User: How can a small helical binder grip a DUF5069 domain-containing protein at a site that mixes greasy side chains, exposed loop backbone and acidic residues?

The target is: MDRYIPLISTRSKGPMGLAHLPRLWLKMRLASKGKLEEGYRAGEGGFDGALLEALGIETAAAVAFVAELQPTYLAFEAWVSENAKPDGLTAEAIEAFNERILSFPKPEPWRSEMLDELGLPKSDKEWLGTDMNDLEDWQGFHLALLDEE

The starting 72-residue minibinder is: MTRKEKGIELLEKLIEAQQKLNRAFDALHDALKDPEATDEEIEEAKEELEKAEQEYLEYMEFMQEFINGRKN

Folding the sequences together gives this model.
Amino acid sequence: MDRYIPLISTRSKGPMGLAHLPRLWLKMRLASKGKLEEGYRAGEGGFDGALLEALGIETAAAVAFVAELQPTYLAFEAWVSENAKPDGLTAEAIEAFNERILSFPKPEPWRSEMLDELGLPKSDKEWLGTDMNDLEDWQGFHLALLDEE
Amino acid sequence: MTRKEKGIELLEKLIEAQQKLNRAFDALHDALKDPEATDEEIEEAKEELEKAEQEYLEYMEFMQEFINGRKN
């Protein structure tokens, strides 16, 4: 079965202004059809889990909604608005979540392991989780094109 | 056109579609915050976003089919 890299950045905010929500949506759409690339999760752990927890939305509920309705992003965002906990989508809550994940450093040992896989030097440079996600996604396409050489 | 040249073309189109989608997200976000925006302007931004979304998903699929097709 063909597997798809979920090529929307964690930094993408959508019209609601909540970072990562578009990437979560795409991952869940792909997972519902068995097309999500190996090594990616949809709705559990990482930034996915943090986002759903901040919204007060059960992973199973979000997965079921996406699998049943195959929503456009706007339909998904509308569902989130209707199902988030009362204080989950205030301007303050959105800003706090965005600050949390957009400045989140990639933790060890995953930082070092991923730098090795990418062929990037180890240094004191802080690598953000969003940077590493972007690099991992685009590496998949790059390696596929190298097979032509 | 070589397979490599076709792959680069698809990648460029996918990147362009992703940029259009992000701009459509921003446009709707801005329209929703603008007290001067009319209902018609907001609906137009929603329509453009869903058009950009459809185009992005199509190019993502084309690129993935291109990558997977090399195995045949």

Advisor: It has to cover nonpolar surface while leaving polar groups in reach of water or a partner, here using two helices. All the structures and effects that follow are computed predictions, judged at the interface, rather than measurements.

User: Is the K4R, E12G mutant predicted to improve on the starting design?

Advisor: Yes, and it becomes the parent, the design that further edits build on. In the binder's first helix, Lys4 rests against target Glu148; Arg4 keeps that contact and adds a salt bridge to Glu149. Binder position 12 has no steady contact as either Glu or Gly. The salt bridge is a plausible cause, but the edits come together, so neither earns sole credit.

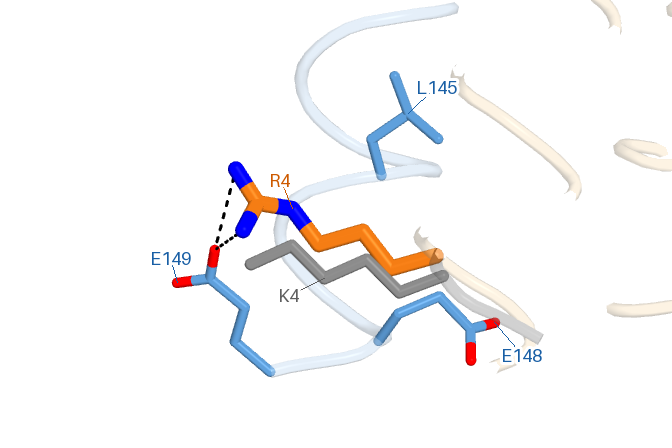
K4R near target Leu145, Glu148 and Glu149, with the old side chain gray, the new one orange and target residues blue. Dashes in these pictures mark polar contacts in a single prediction; the text goes by what most predictions agree on, which may be fewer bonds.

User: Would you keep F25V or drop it?

Advisor: Drop it; predicted binding suffers badly. Phe25, on the first helix, lies against target Gly14, Pro15, Pro22 and Tyr73. With valine, no reliable bound arrangement emerges. Valine is also nonpolar, but probably too small to fill the ring's place.

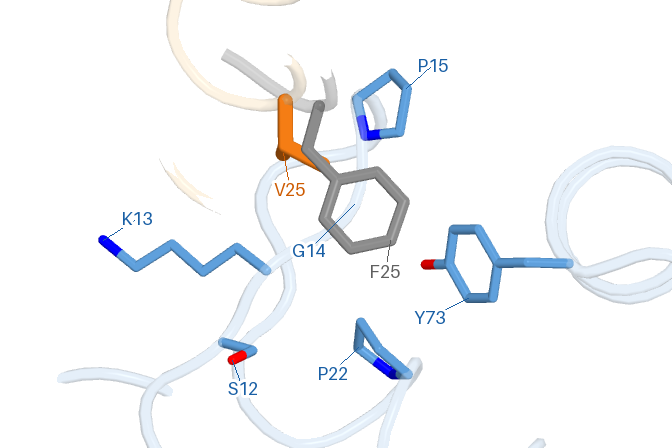
F25V among target Gly14, Pro15, Pro22 and Tyr73.

User: Does N22G make the association less stable?

Advisor: Yes, far less stable in the prediction, with no trustworthy docking. Binder Asn22 hydrogen-bonds to Ser12 in a target loop. Glycine has no side chain to do so, and may also loosen the first helix.

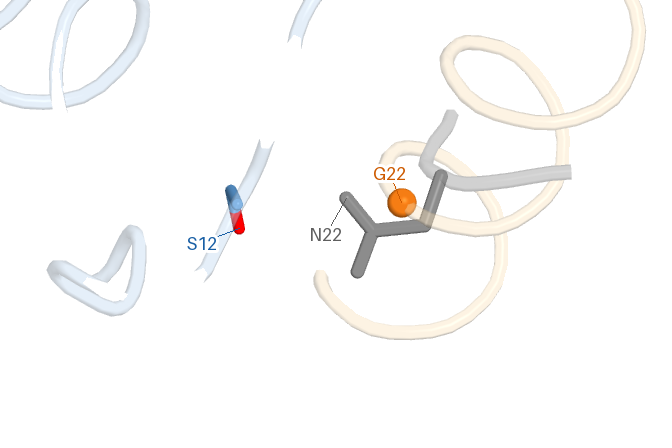
N22G beside target Ser12.

User: Would L28E hurt how the binder sticks?

Advisor: Yes, it's predicted to hurt severely. Leu28, late in the first helix, nestles against target Pro15 and Leu74, whereas the mutant cannot be placed with confidence. Burying a carboxylate against those nonpolar groups is likely costly.

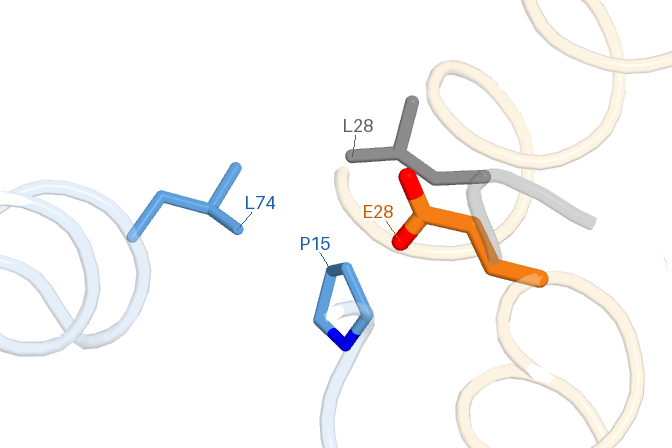
L28E beside target Pro15 and Leu74.

User: Does I67N improve binding?

Advisor: No, it makes predicted binding much worse and leaves the complex uncertain. Ile67, on the second helix, covers target Phe141 and Ala144. A polar amide presumably makes a poor partner for that greasy patch.

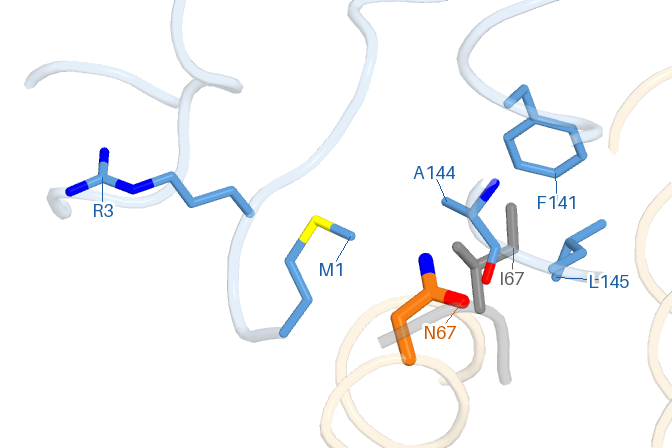
I67N near target Phe141, Ala144 and Leu145.

User: Are H29V and I67F together an improvement on the parent?

Advisor: No, a large predicted step backward, without a dependable binding mode. Binder His29 touches target Pro15 and hydrogen-bonds to its backbone, a bond valine's side chain cannot make. Phe67 stays nonpolar but might crowd target Phe141 and Ala144. Either edit, or both, could be responsible.

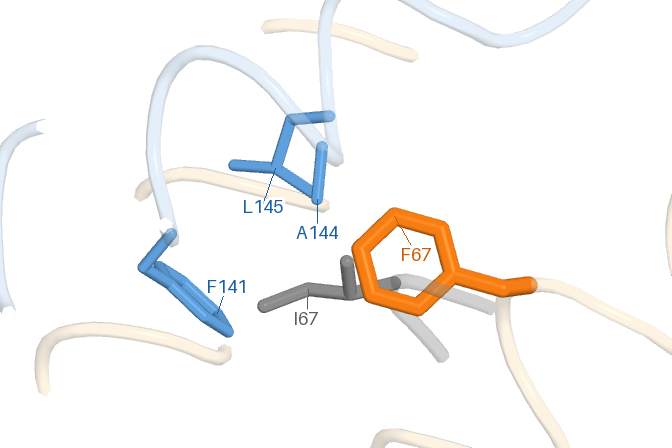
I67F near target Phe141, Ala144 and Leu145.

User: Should Q64N be kept or dropped?

Advisor: Keep it; predicted binding improves, and this mutant becomes the parent. On the second helix, Gln64 and Asn64 both contact target Tyr4 and Phe141 and hydrogen-bond to the backbone of Ile5. The shorter amide may fit more snugly, but the unchanged contacts don't explain the gain.

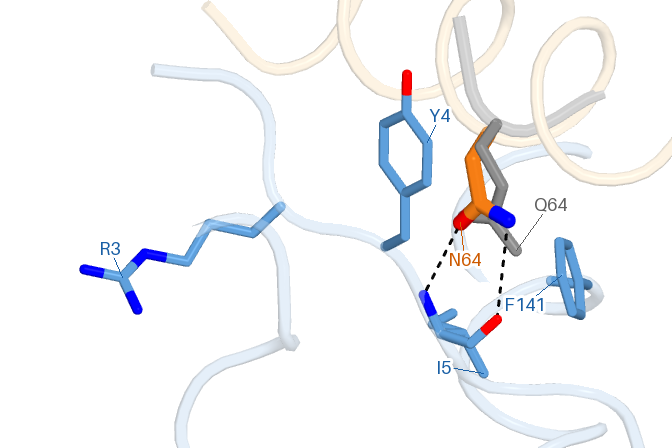
Q64N among target Tyr4, Ile5 and Phe141.

User: Does R70K destabilize the association?

Advisor: No, predicted stability is about the same, so the parent stays. Arg70, at the end of the second helix, only grazes target Glu148 in the parent, and Lys70 finds no lasting partner. There seems little to lose in this exchange of positive side chains.

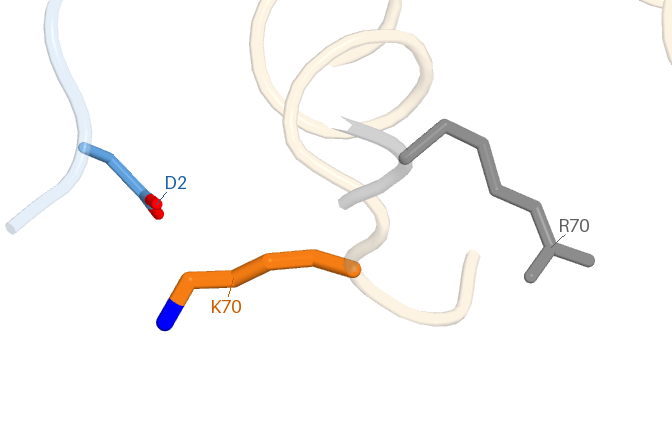
R70K near target Asp2, with the old binder superimposed on the new pose.

User: Would E53N weaken the binder's hold?

Advisor: Yes, it's expected to weaken it greatly, and no convincing complex forms. Glu53, midway along the second helix, lies against target Trp25, Thr72 and Tyr73 and hydrogen-bonds to the Tyr73 backbone. Asparagine may be too short to span that surface.

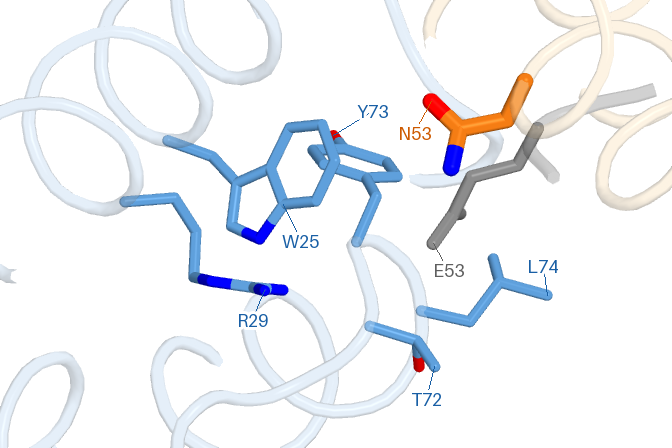
E53N among target Trp25, Thr72 and Tyr73.

User: Does R3V improve binding?

Advisor: No, it's predicted to be roughly neutral and isn't carried forward. Binder Arg3, at the start of the first helix, forms a salt bridge with target Glu148, which Val3 only brushes. Elsewhere, binder Arg70 gains a hydrogen bond to the backbone of target Ala144, while binder Glu65 approaches the like-charged target Asp2. That salt bridge appears dispensable.

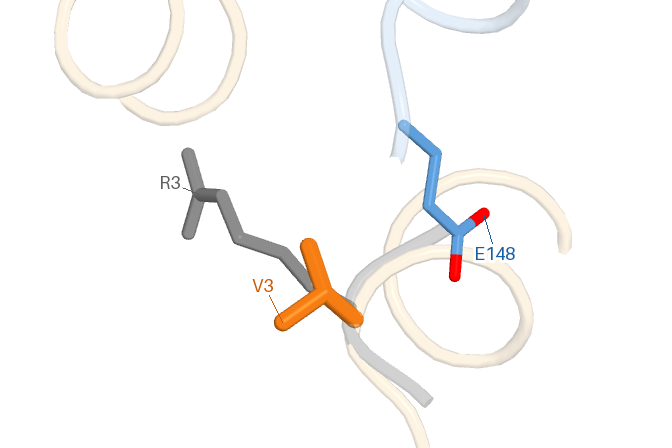
R3V beside target Glu148.

User: Is L28R predicted to beat the parent?

Advisor: No, it falls far behind, with no credible docking. Arginine replaces the leucine touching target Pro15 and Leu74. Since both charges fare badly here, the patch probably needs a nonpolar partner.

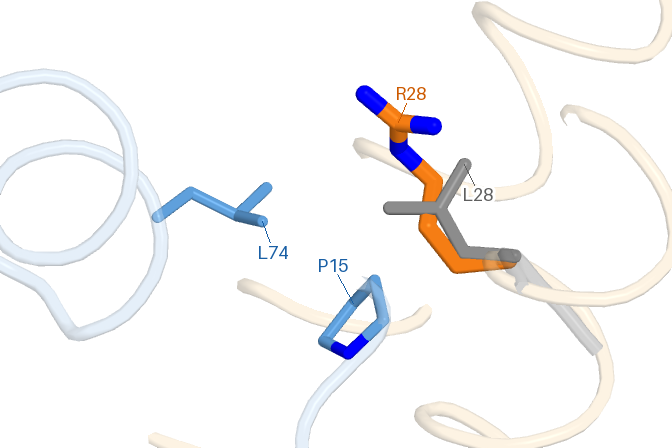
L28R beside target Pro15 and Leu74, with the mutant superimposed on the parent's pose.

User: Would you keep or drop the pair E61P and M63L?

Advisor: Drop it; modelled binding suffers heavily. Binder Glu61 rests on target Tyr4, which Pro61 hardly reaches. Binder Met63 touches target Phe141 and Leu145, but Leu63 retains only Phe141. Despite some new contacts elsewhere, binder Leu57 leaves target Trp25, and binder Asn64 and Asn68 lose their hydrogen bonds to the target backbone. Proline may distort the second helix, though its effect can't be separated from leucine's.

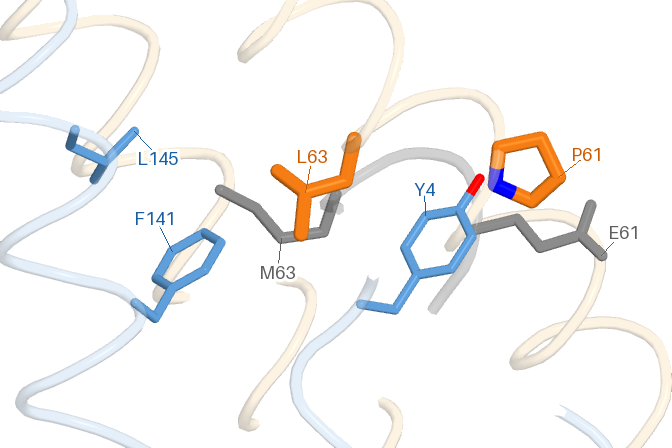
E61P and M63L near target Tyr4, Phe141 and Leu145.

User: Do I8K and E53R together make the association less stable?

Advisor: Yes, much less stable by prediction, and the binder's placement is unreliable. Ile8, on the first helix, only skims target Leu145, while binder Glu53 is well engaged with target Trp25, Thr72 and Tyr73. A bulky positive group may fit poorly there, but Lys8 could also contribute.

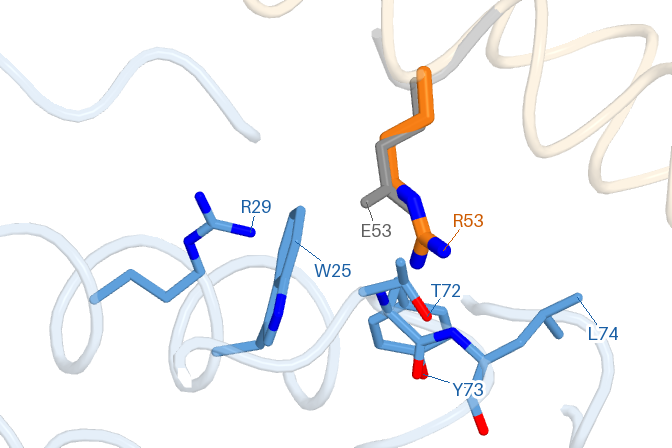
E53R near target Trp25, Arg29 and Tyr73, with the mutant superimposed on the parent's pose.

User: Would E53A hurt binding?

Advisor: Yes, it's predicted to hurt a lot, with no well-defined complex. Alanine suits helices, so the likelier problem is that a methyl group cannot replace glutamate's reach across target Trp25 and Tyr73.

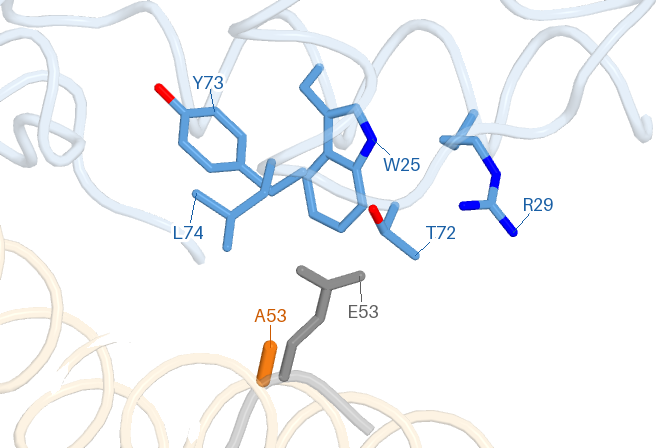
E53A among target Trp25, Thr72 and Tyr73.

User: Does E53M improve binding?

Advisor: No, it's roughly neutral in the prediction, and Glu53 stays. Met53 still lies against target Trp25 and Tyr73, but loses Thr72 and the backbone hydrogen bond. The first helix also rearranges its contacts: binder Arg4 gains target Leu145, Leu14 trades target Leu7 for Trp138, and Ile15 and Gln18 lose their partners. Taken with asparagine and alanine, this suggests that length and packing matter more at position 53 than negative charge.

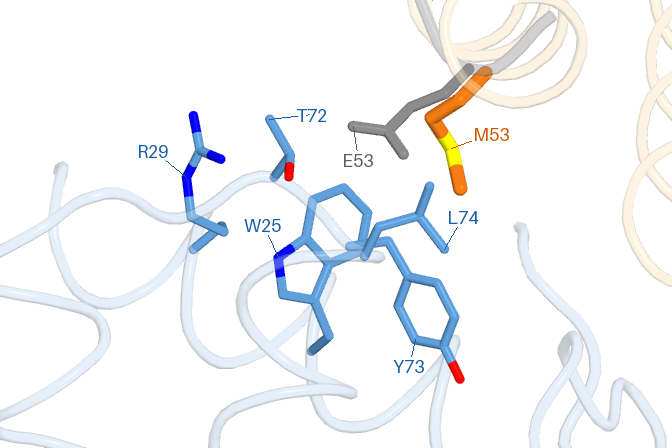
E53M among target Trp25, Thr72 and Tyr73.

User: Is E61Q an improvement on the parent?

Advisor: No, the two are predicted to be roughly equal, so the parent is unchanged. Binder Gln61 leans on target Tyr4 just as Glu61 does, suggesting that this contact doesn't need the charge.

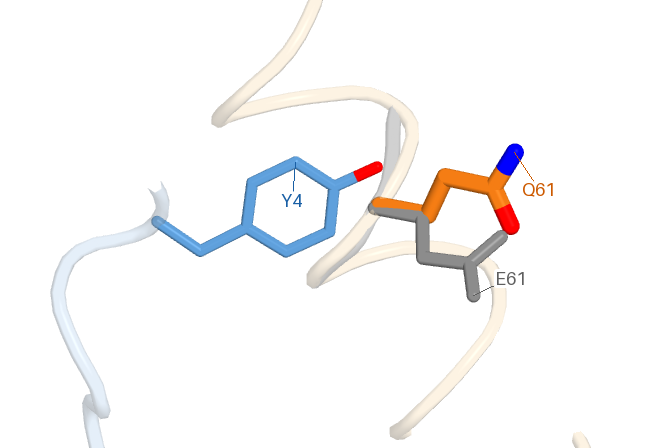
E61Q beside target Tyr4.

User: Would you keep N22Q or drop it?

Advisor: Keep it; predicted binding improves. Binder Gln22 preserves the hydrogen bond to target Ser12 and adds one to the backbone of Lys13, probably because the extra methylene extends the amide's reach. Binder Met60 also gains contact with target Leu7 and Leu26.

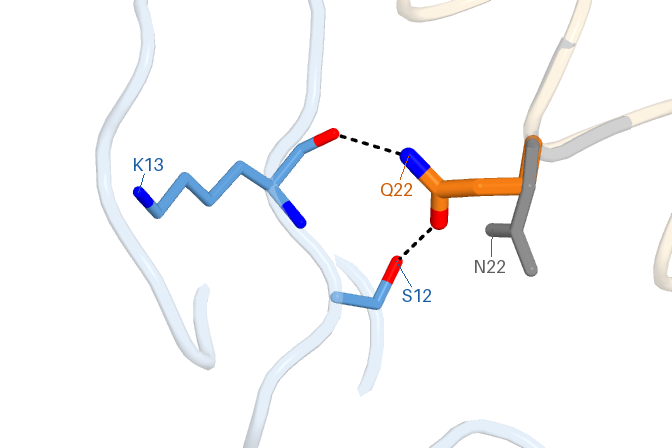
N22Q beside target Ser12 and Lys13.

User: Which design is best overall, and what does this target want from a binder?

Advisor: The best carries K4R, E12G, Q64N and N22Q, and is predicted to bind far better than the starting design.

Its sequence is: MTRREKGIELLGKLIEAQQKLQRAFDALHDALKDPEATDEEIEEAKEELEKAEQEYLEYMEFMNEFINGRKN

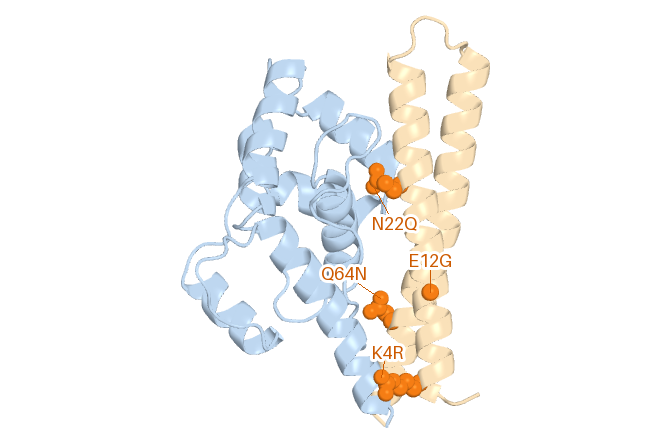
The final complex, with the target pale blue, the binder pale orange and side chains that differ from the start as orange spheres.

The predictions favor nonpolar anchors: a large ring at binder position 25 against target Pro15, Pro22 and Tyr73, leucine at 28 against Pro15 and Leu74, and isoleucine at 67 against Phe141 and Ala144. Binder position 53 seems to need a long side chain, glutamate or methionine, across target Trp25 and Tyr73.

They also favor amides of the right length along the target's loops: binder Gln22 for Ser12 and Lys13, and binder Asn64 for the Ile5 backbone. Binder Arg4 suits the acidic tail at target Glu149, though its benefit is seen only alongside Gly12. Binder positions 3, 61 and 70 tolerate valine, glutamine and lysine, respectively.

The predictions argue against shrinking binder residues 22, 25 or 53, placing a charge at 28 or asparagine at 67, and probably against proline within the second helix.